The target is a DUF1120 domain-containing protein from Pantoea.

Target sequence: MKHPLLLTLVVTACLLTGTAARAECQIQLSEATIAYAPVTRGELLSCPGNSLTSSELRLCDTRHLDITVSCDRSTPITLAFNSAAKDSSHYRFGNGGQATLILHDVFIDNQPVTIDSAGQRGAEMAFTPGSTLRFWQNNAPALGRVLRGKVSITSWISSKETRVNEAQTWELNGAFVTGNPAN

Starting nanobody (VHH), numbered sequentially along the chain: DVQLVESGGGLVQPGGSLRLSCAASGRTYSVFGMGWFRQAPGKAREFVVAIDLFGKTKDAVSLEGRFTISRDNAKNTVYLQINSLRPEDTAVYYCASIGSPDREEFPLEELYVYWGQGTLVTVSS

Backbone model:
């Protein structure tokens, strides 16, 4: 007895999902906490560039961090600093102060790069609230696995806030972040 | 330490233009603003114009916009463009750096820490 064999060709559509492989990056800092020694108004006024007429008194020492960004593959590395903004250019430091963070001496895979922030380029660049730093080499986005740089931190406190009868604490909390190279 | 070197001074005729340069070197990450001052013979040094790290400026009110400052971050250099030169603009022009974050303080000479040696501008017919 002949059974007819009905061969049905089942074409399964295999969706080839091309996953864009994303670089994973980690950030390391030479210090997680930068502490200043206690200071008086008189000590601040002795620092170069401060005076009795200053509205903002600079902390005498600029503080420094080494920063390293290590990625698992070559990517256009980015950096930003997230902290409470004082204005479009400065971060809050304590109650009435401010801080500026400047990235400098930047190398990607041991090659010097220039820093771009909002279309301005230089060998040194401030982090600003809401902005992302990008890196350039030979008039093109720099690609690499390892970024090394230095961050110099300068802080100011309001001159009015230095006229106190008891110790006051100023604090800045923030995080360095690296962007997503997929977009 | 920051070193500032001015250049571009010289003899010019009235109505001419001149561009001065100030190149910064050393620990330039400590420079938050750059300003120009001038000192005419026999007069006190006076504020001309300054620019902060973010490109925002403060001008001396009396100079009526003839003096324009700009910054080239790639070269760590600021420029002073002087237009419509007059004999009273004859002076030694000094570049200086300031650490104040407040542009309203830029006219205050005592807040400037590092100074160049100056460049002479002579306006004479």
């Amino acid at each position: 007895m002949k059974h007819p064999l009905l061969l049905t060709l089942v074409v399964t559509a295999c969706l080839l999902t091309g996953t864009a492989a994303r670089a994973e990056c980690q950030i390391q800092l030479s210090e997680a906490t930068i502490a200043y020694a206690p200071v008086t108004r008189g000590e601040l006024l002795s620092c170069p560039g401060n005076s009795l007429t200053s509205s903002e008194l600079r902390l005498c020492d600029t503080r420094h961090l080494d920063i390293t960004v290590s990625c698992d593959r070559s990517t256009p590395i980015t950096l930003a600093f997230n902290s409470a903004a004082k204005d479009s250019s400065h971060y809050r430091f304590g109650n009435g102060g401010q801080a500026t963070l400047i990235l400098h001496d930047v190398f990607i895979d041991n090659q010097p790069v220039t820093i771009d922030s909002a279309g301005q380029r230089g060998a040194e660049m401030a982090f600003t609230p809401g902005s992302t730093l990008r890196f350039w080499q030979n008039n093109a986005p720099a690609l690499g696995r390892v970024l090394r740089g230095k961050v110099s931190i300068t802080s100011w406190i309001s001159s009015k806030e230095t006229r106190v009868n008891e110790a006051q604490t100023w604090e800045l909390n923030g995080a360095f972040v690296t962007g997503n190279p997929a977009n | 330490d920051v070193q500032l070197v001015e250049s571009g001074g010289g003899l010019v005729q009235p109505g001419g233009s001149l561009r001065l340069s100030c190149a910064a070197s050393g620990r330039t990450y400590s420079v938050f603003g750059m300003g120009w001052f001038r000192q005419a013979p026999g007069k006190a040094r006076e504020f001309v114009v300054a620019i902060d790290l973010f490109g925002k400026t403060k001008d001396a009110v009396s100079l009526e916009g003839r003096f324009t400052i700009s910054r080239d971050n790639a070269k760590n250099t600021v420029y002073l463009q002087i237009n419509s030169l007059r004999p009273e603009d004859t002076a030694v022009y000094y570049c200086a750096s300031i650490g104040s974050p407040d542009r309203e303080e830029f006219p205050l000479e005592e807040l400037y820490v590092y100074w160049g040696q100056g460049t002479l501008v002579t306006v004479s017919s």

All structures and binding effects here are computed rather than measured, and they may be mistaken.

Round 1 changes the binder's aspartate 102 to asparagine, in CDR3, where the aspartate hydrogen-bonds to the target's Ser55. The calculation favors the substitution, and it is carried forward. Asn102 makes the same bond, so the contacts do not explain the gain. Possibly a neutral side chain of the same size sits more comfortably near the target's acidic Glu56.

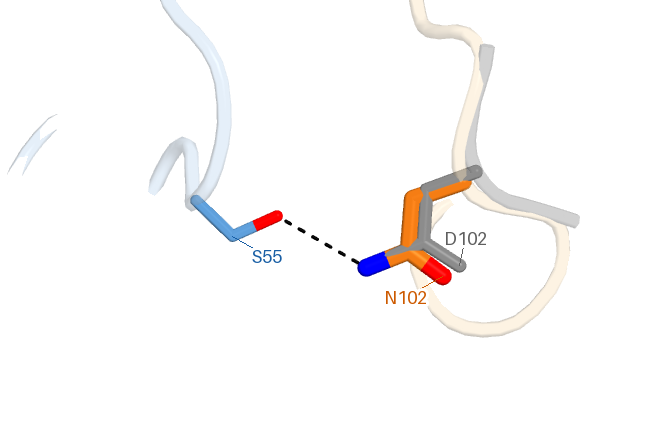
Aspartate 102 to asparagine beside the target's Ser55, with the old side chain in gray, the new one in orange and target residues in blue. Only one of the repeated predictions is pictured each time, with dashes for its possible hydrogen bonds; the text follows the consensus of the predictions, so the two can differ.

Round 2 changes tyrosine 29 to leucine in CDR1 and glycine 99 to arginine in CDR3. The tyrosine lies against the target's His64, Ile102, His104 and Ser152, and its backbone bonds to Glu124; the glycine's backbone bonds to the target's Trp156. This pair is strongly disfavored relative to the best design so far. Leu29 has no lasting contact, while Arg99 keeps the backbone bond but brings positive charge against the target's Arg58. The binder shifts, and its Phe32 loses much of its packing. Both the missing ring and the charge repulsion may contribute.

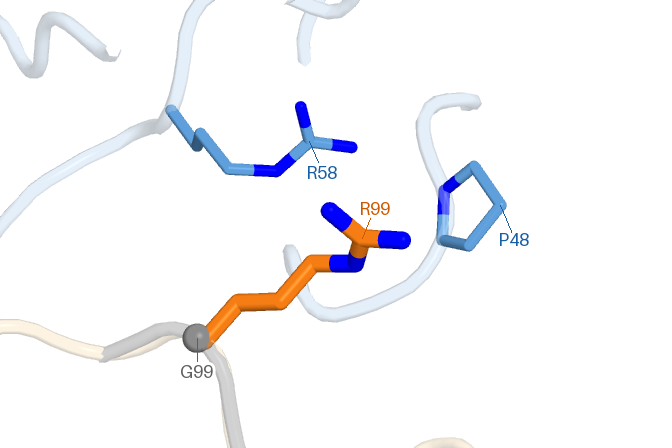
Glycine 99 to arginine, with the target's Pro48 and Arg58.

In round 3, the substitution is glutamate 105 to aspartate in CDR3. The glutamate rests against Ser54 and Ser55 in a target loop, bonding to both the side chain and backbone of Ser55. The calculation is essentially indifferent, and glutamate stays. Asp105 keeps the bonds but loses the packing, while the binder's Leu111 settles against the target's Ser51 and Ser54. A shorter acid seems able to do much the same job.

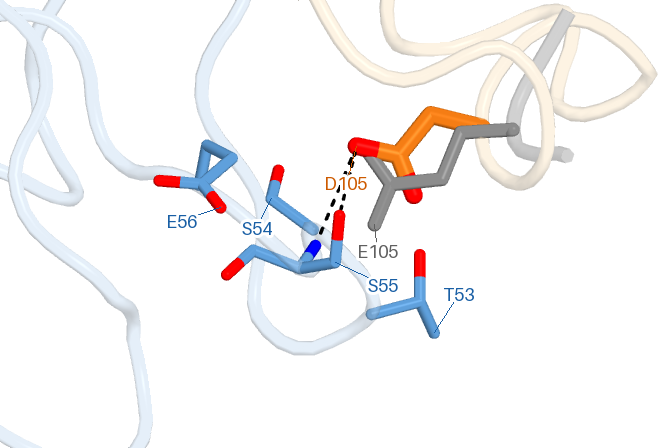
Glutamate 105 to aspartate, with the target's Thr53, Ser54, Ser55 and Glu56.

Round 4 takes threonine 28 to lysine in CDR1, where the threonine hydrogen-bonds to the target's Glu124. The substitution is disfavored. Despite their opposite charges, Lys28 only grazes that glutamate. A short side chain with a well-placed hydroxyl probably serves better than a long, flexible one whose charge can drift into solvent.

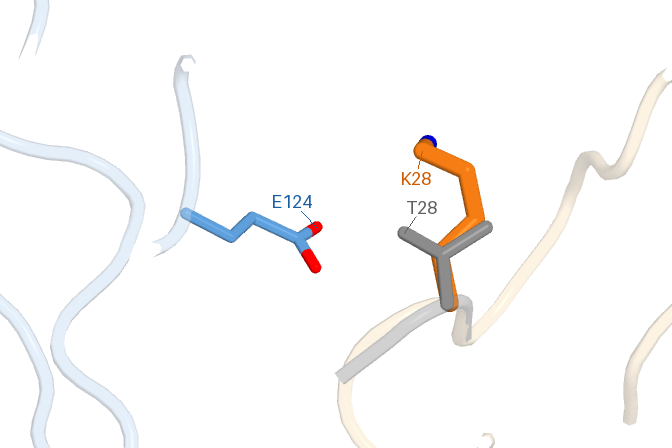
Threonine 28 to lysine, with the target's Glu124.

Round 5 changes glutamate 105 to asparagine and glutamate 110 to glutamine, both in CDR3. The first contacts the target's Ser54 and Ser55, and the second bonds to its Thr53. The calculation strongly disfavors the pair. The variant cannot be placed reliably on the target, so its contacts are unknown. Carboxylates may accept hydrogen bonds from this hydroxyl-rich loop better than amides do, but the two substitutions cannot be separated.

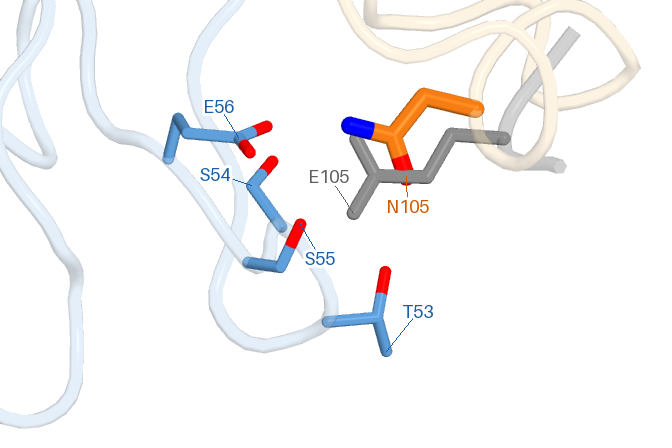
Glutamate 105 to asparagine, with the target's Thr53 through Glu56.

Round 6 tries asparagine 102 to lysine, replacing the binder residue that bonds to the target's Ser55. This is strongly disfavored. Lys102 forms a salt bridge with the target's Glu56, but the Ser55 bond disappears. The binder's Glu105 also loses its packing, and its Tyr29 loses the backbone bond to the target's Glu124. The long side chain appears to disturb more than its salt bridge repays.

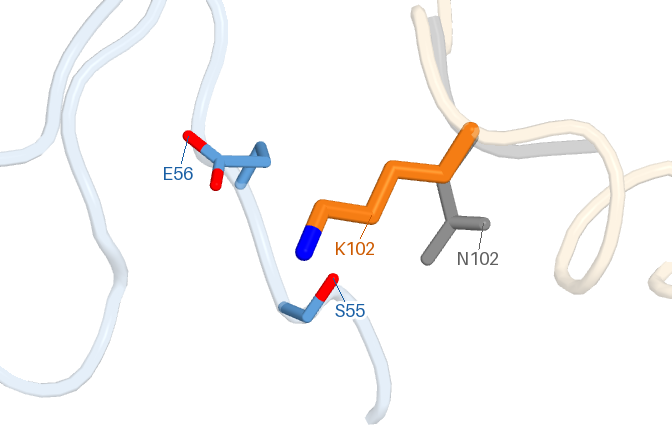
Asparagine 102 to lysine, with the target's Ser55 and Glu56.

Round 7 combines threonine 28 to asparagine with leucine 111 to isoleucine. The threonine bonds to the target's Glu124, while the CDR3 leucine brushes its Gly49, Asn50, Ser51 and Ser54. The calculation disfavors the combination. Asn28 finds no stable partner, and Ile111 remains peripheral. The binder's Glu110 gains contact with the target's Ser51. The binder's Tyr29 now leans on the target's Glu124, but loses its bond there and its contacts with His64 and Ser152. As in round 4, losing the threonine's bond is a plausible cost, though the isoleucine may also matter.

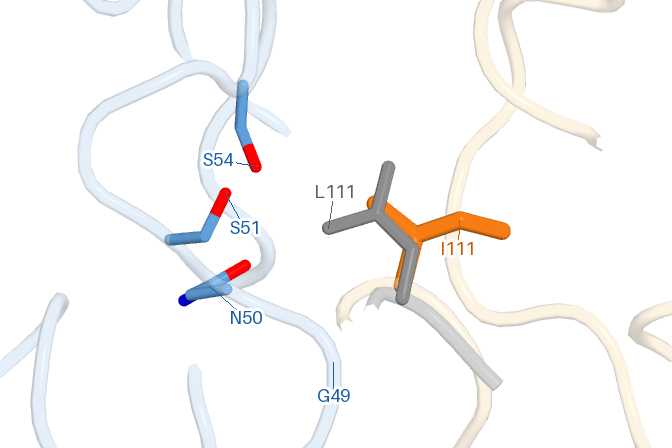
Leucine 111 to isoleucine, with the target's Gly49, Asn50, Ser51 and Ser54.

Round 8 changes phenylalanine 32 to aspartate and glutamate 105 to serine. The CDR1 phenylalanine covers Thr100, Ile102, Thr154 and Trp156 on the target's strands, and the glutamate holds the target's Ser54 and Ser55. The pair is disfavored. Asp32 makes a salt bridge with the target's Arg58, and the binder's Val31 takes over part of the vacated patch, but Ser105 has no persistent contact. These gains apparently fail to offset the combined loss of the ring and the loop bonds.

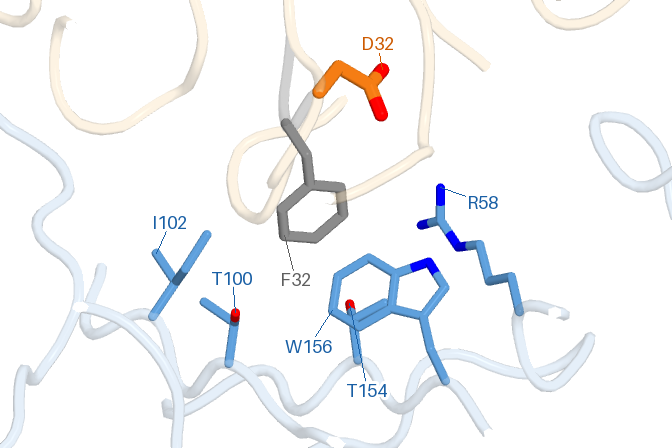
Phenylalanine 32 to aspartate, with the target's Arg58, Thr100, Ile102, Thr154 and Trp156.

Round 9 pairs phenylalanine 32 to leucine, on that same strand patch, with glutamate 110 to serine, at the bond to the target's Thr53. The calculation finds little difference, so neither is kept. Leu32 still reaches the target's Thr154 and Trp156, and Ser110 only skims its Ser51. Unless the effects cancel, a smaller hydrophobe is tolerable at binder position 32, and the bond from position 110 is dispensable.

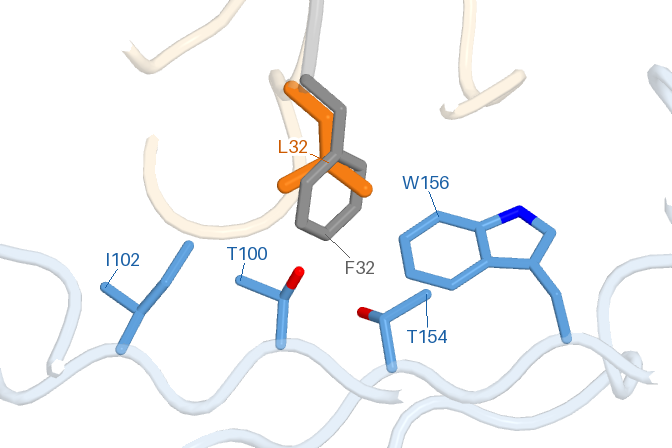
Phenylalanine 32 to leucine, with the target's Thr100, Ile102, Thr154 and Trp156.

Round 10 changes tyrosine 29 to asparagine, replacing the binder ring that lies across the target's His64, Ile102, His104 and Ser152. It is disfavored by the calculation. Asn29 stays against the target's His104 and Ser152 and gains a hydrogen bond to that histidine, but the other ring contacts and the backbone bond to Glu124 are gone. This broad site probably needs more surface than a small amide offers.

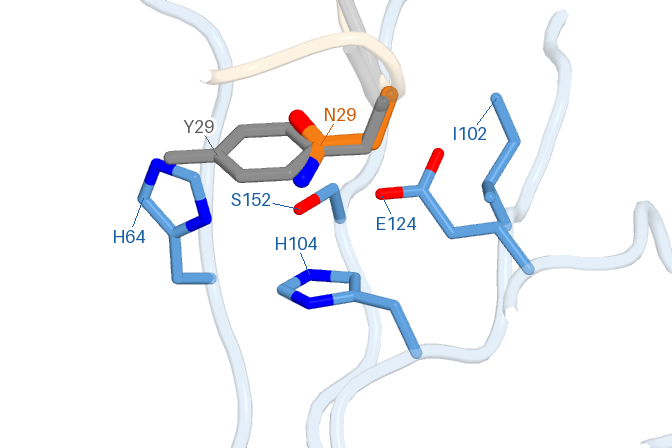
Tyrosine 29 to asparagine, with the target's His64, Ile102, His104, Glu124 and Ser152.

Round 11 makes two CDR3 substitutions, isoleucine 98 to threonine and proline 101 to serine. The isoleucine has no regular target contact, while the proline sits against the target's Glu56, Gln98 and Trp156. The calculation favors the pair, and both join Asn102 in the best design so far. Ser101 stays against Trp156 and hydrogen-bonds to Gln98 and Glu56, reaching the latter through its backbone too. The binder's Ser100 gains a bond to the target's Glu56, and its Glu105 gains one to Ser54. Serine offers a hydroxyl and a backbone NH, both absent from proline, which plausibly explains this network. Thr98 still makes no lasting contact, but it could influence the loop's shape, so the credit belongs to the pair.

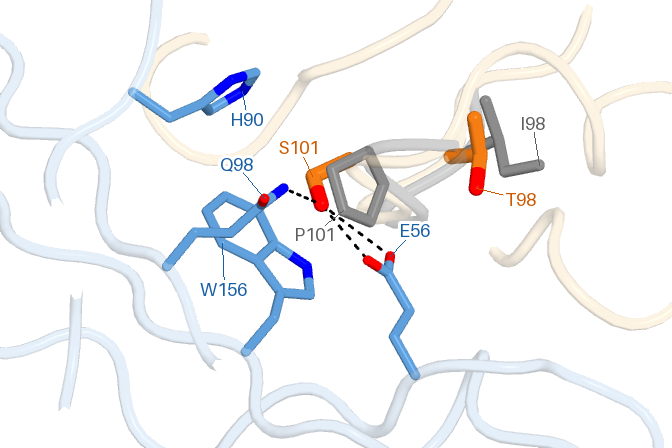
Proline 101 to serine and isoleucine 98 to threonine, with the target's Glu56, His90, Gln98 and Trp156.

Round 12 changes serine 100 to arginine and valine 113 to alanine, also in CDR3. The serine bonds to the target's Glu56, and the valine rests on its Pro48. Together they are strongly disfavored. Arg100 bonds to the target's Asn50, Ser54 and Glu56 backbone, while Ala113 scarcely reaches Pro48. The binder's Asn102 gains a backbone bond to the target's Glu56, but its Glu105 now lies close to that same acid. Repulsion and lost hydrophobic contact may outweigh the added bonds.

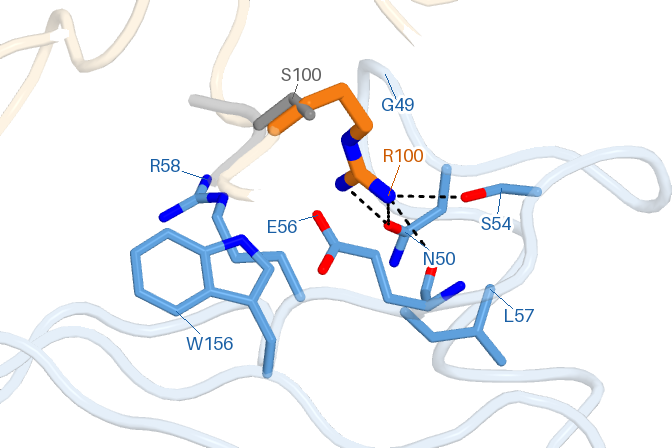
Serine 100 to arginine, with target residues including Asn50, Ser54, Glu56 and Arg58.

Round 13 takes serine 101 to tryptophan, at the binder position that bonds to the target's Glu56 and Gln98 and touches Trp156. The calculation strongly disfavors it. Trp101 presses against all of these and the target's His90, but makes none of the serine's hydrogen bonds. The bonds that the binder's Ser100 and Glu105 gained in round 11 vanish, and its CDR2 Leu53 leaves the target's Ile102. Bulk seems a poor replacement for polar bonding here.

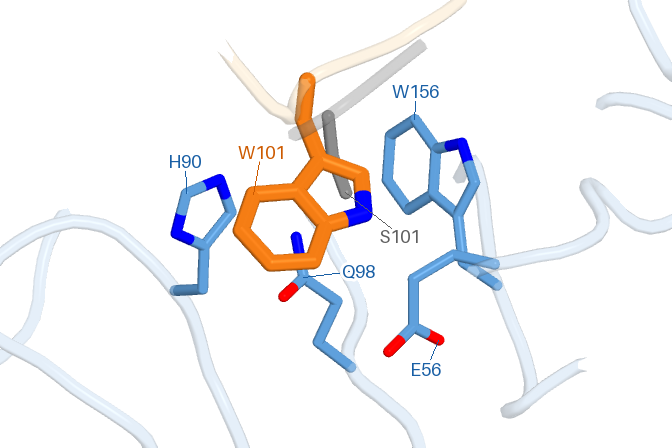
Serine 101 to tryptophan, with the target's Glu56, His90, Gln98 and Trp156.

Round 14 combines tyrosine 29 to phenylalanine with asparagine 102 to leucine. In the best design so far, the tyrosine lies on the target's Thr62, His64, His104 and Ser152, and the asparagine bonds to its Ser55. This variant is strongly disfavored, and no dependable arrangement of the complex emerges. Each substitution removes a polar group, but there are no contacts to show which loss matters.

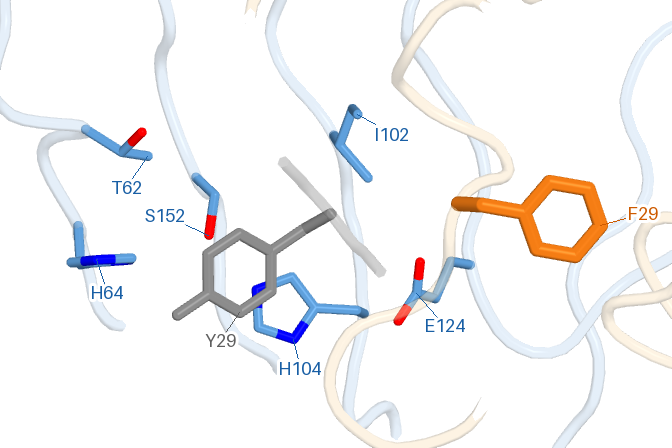
Tyrosine 29 to phenylalanine, with the variant overlaid on the earlier design's pose beside the target's Thr62, His64, Ile102, His104, Glu124 and Ser152.

Round 15 changes serine 100 to aspartate and glutamate 110 to tryptophan. The serine bonds to the target's Glu56, and the glutamate now bonds to its Ser51 and Thr53. The calculation strongly disfavors the pair and leaves the binder's placement uncertain. An acid beside the target's Glu56 would be expected to repel it, and tryptophan might crowd the loop, but both explanations are conjecture.

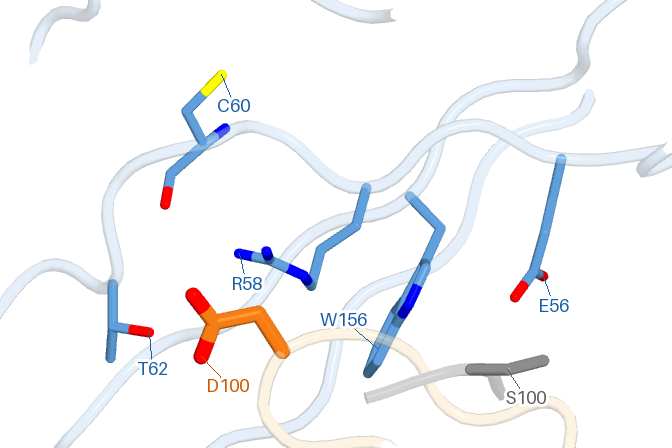
Serine 100 to aspartate, with the variant overlaid on the earlier design's pose near the target's Glu56, Arg58 and Trp156.

Round 16 changes phenylalanine 32 to histidine and serine 101 to tyrosine. The phenylalanine covers the target's Thr100, Ile102, Thr154 and Trp156, and the serine bonds to its Glu56 and Gln98. The combination is strongly disfavored. The binder shifts, His32 holds no consistent contact, and Tyr101 retains only the target's Trp156. The binder's Tyr29, Ser100 and Glu105 lose contacts too. A large ring at position 101 may be disruptive, as in round 13, and the more polar histidine may add to the cost.

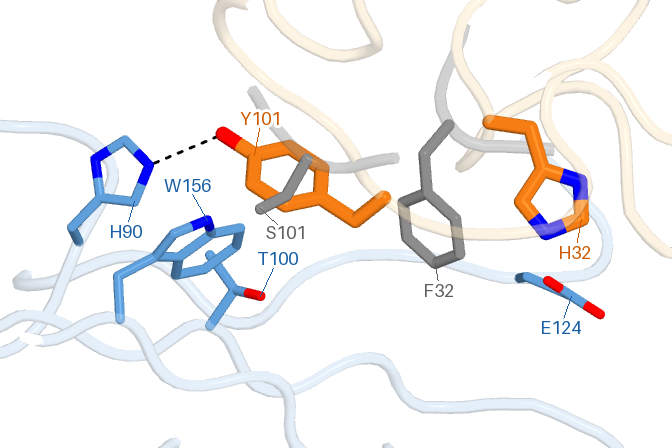
Serine 101 to tyrosine and phenylalanine 32 to histidine, with the old binder overlaid on the new pose beside the target's His90, Thr100, Glu124 and Trp156.

The best design overall comes from round 11 and carries isoleucine 98 to threonine, proline 101 to serine and aspartate 102 to asparagine. The calculation strongly favors it over the start and models its interface with confidence.

Final sequence: DVQLVESGGGLVQPGGSLRLSCAASGRTYSVFGMGWFRQAPGKAREFVVAIDLFGKTKDAVSLEGRFTISRDNAKNTVYLQINSLRPEDTAVYYCASTGSSNREEFPLEELYVYWGQGTLVTVSS

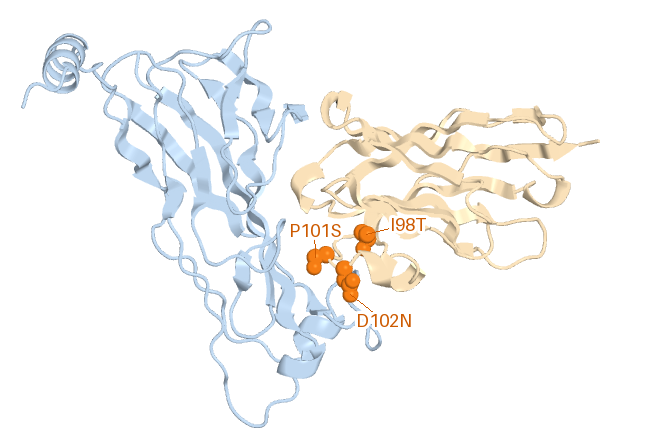
The whole final complex, with the target in pale blue, the binder in pale orange and the side chains that differ from the start as orange spheres.

Against this target, the predictions favor a binder that covers the strands with CDR1 and hydrogen-bonds through CDR3. In CDR1, they favor Thr28 for the target's Glu124, the broad ring of Tyr29 over its His64 and His104, and a hydrophobe at position 32 against its Thr154 and Trp156. Phenylalanine fills that role, and leucine appears tolerable. In CDR2, Leu53 meets the target's Ile102, and Phe54 its Ser89, His90, Ala126 and Thr128, although no round tests alternatives.

In CDR3, the predictions favor small, neutral residues from position 99 to 102. Gly99 bonds through its backbone to the target's Trp156, Ser100 and Ser101 bond to its Glu56, and Asn102 bonds to its Ser55. Either acid suits binder position 105, while position 110 seems less demanding. The predictions argue against bulky side chains in the small-residue stretch and, less certainly, against like charges near the target's Glu56 or Arg58. They also discourage trading established packing and hydrogen bonds for a new salt bridge.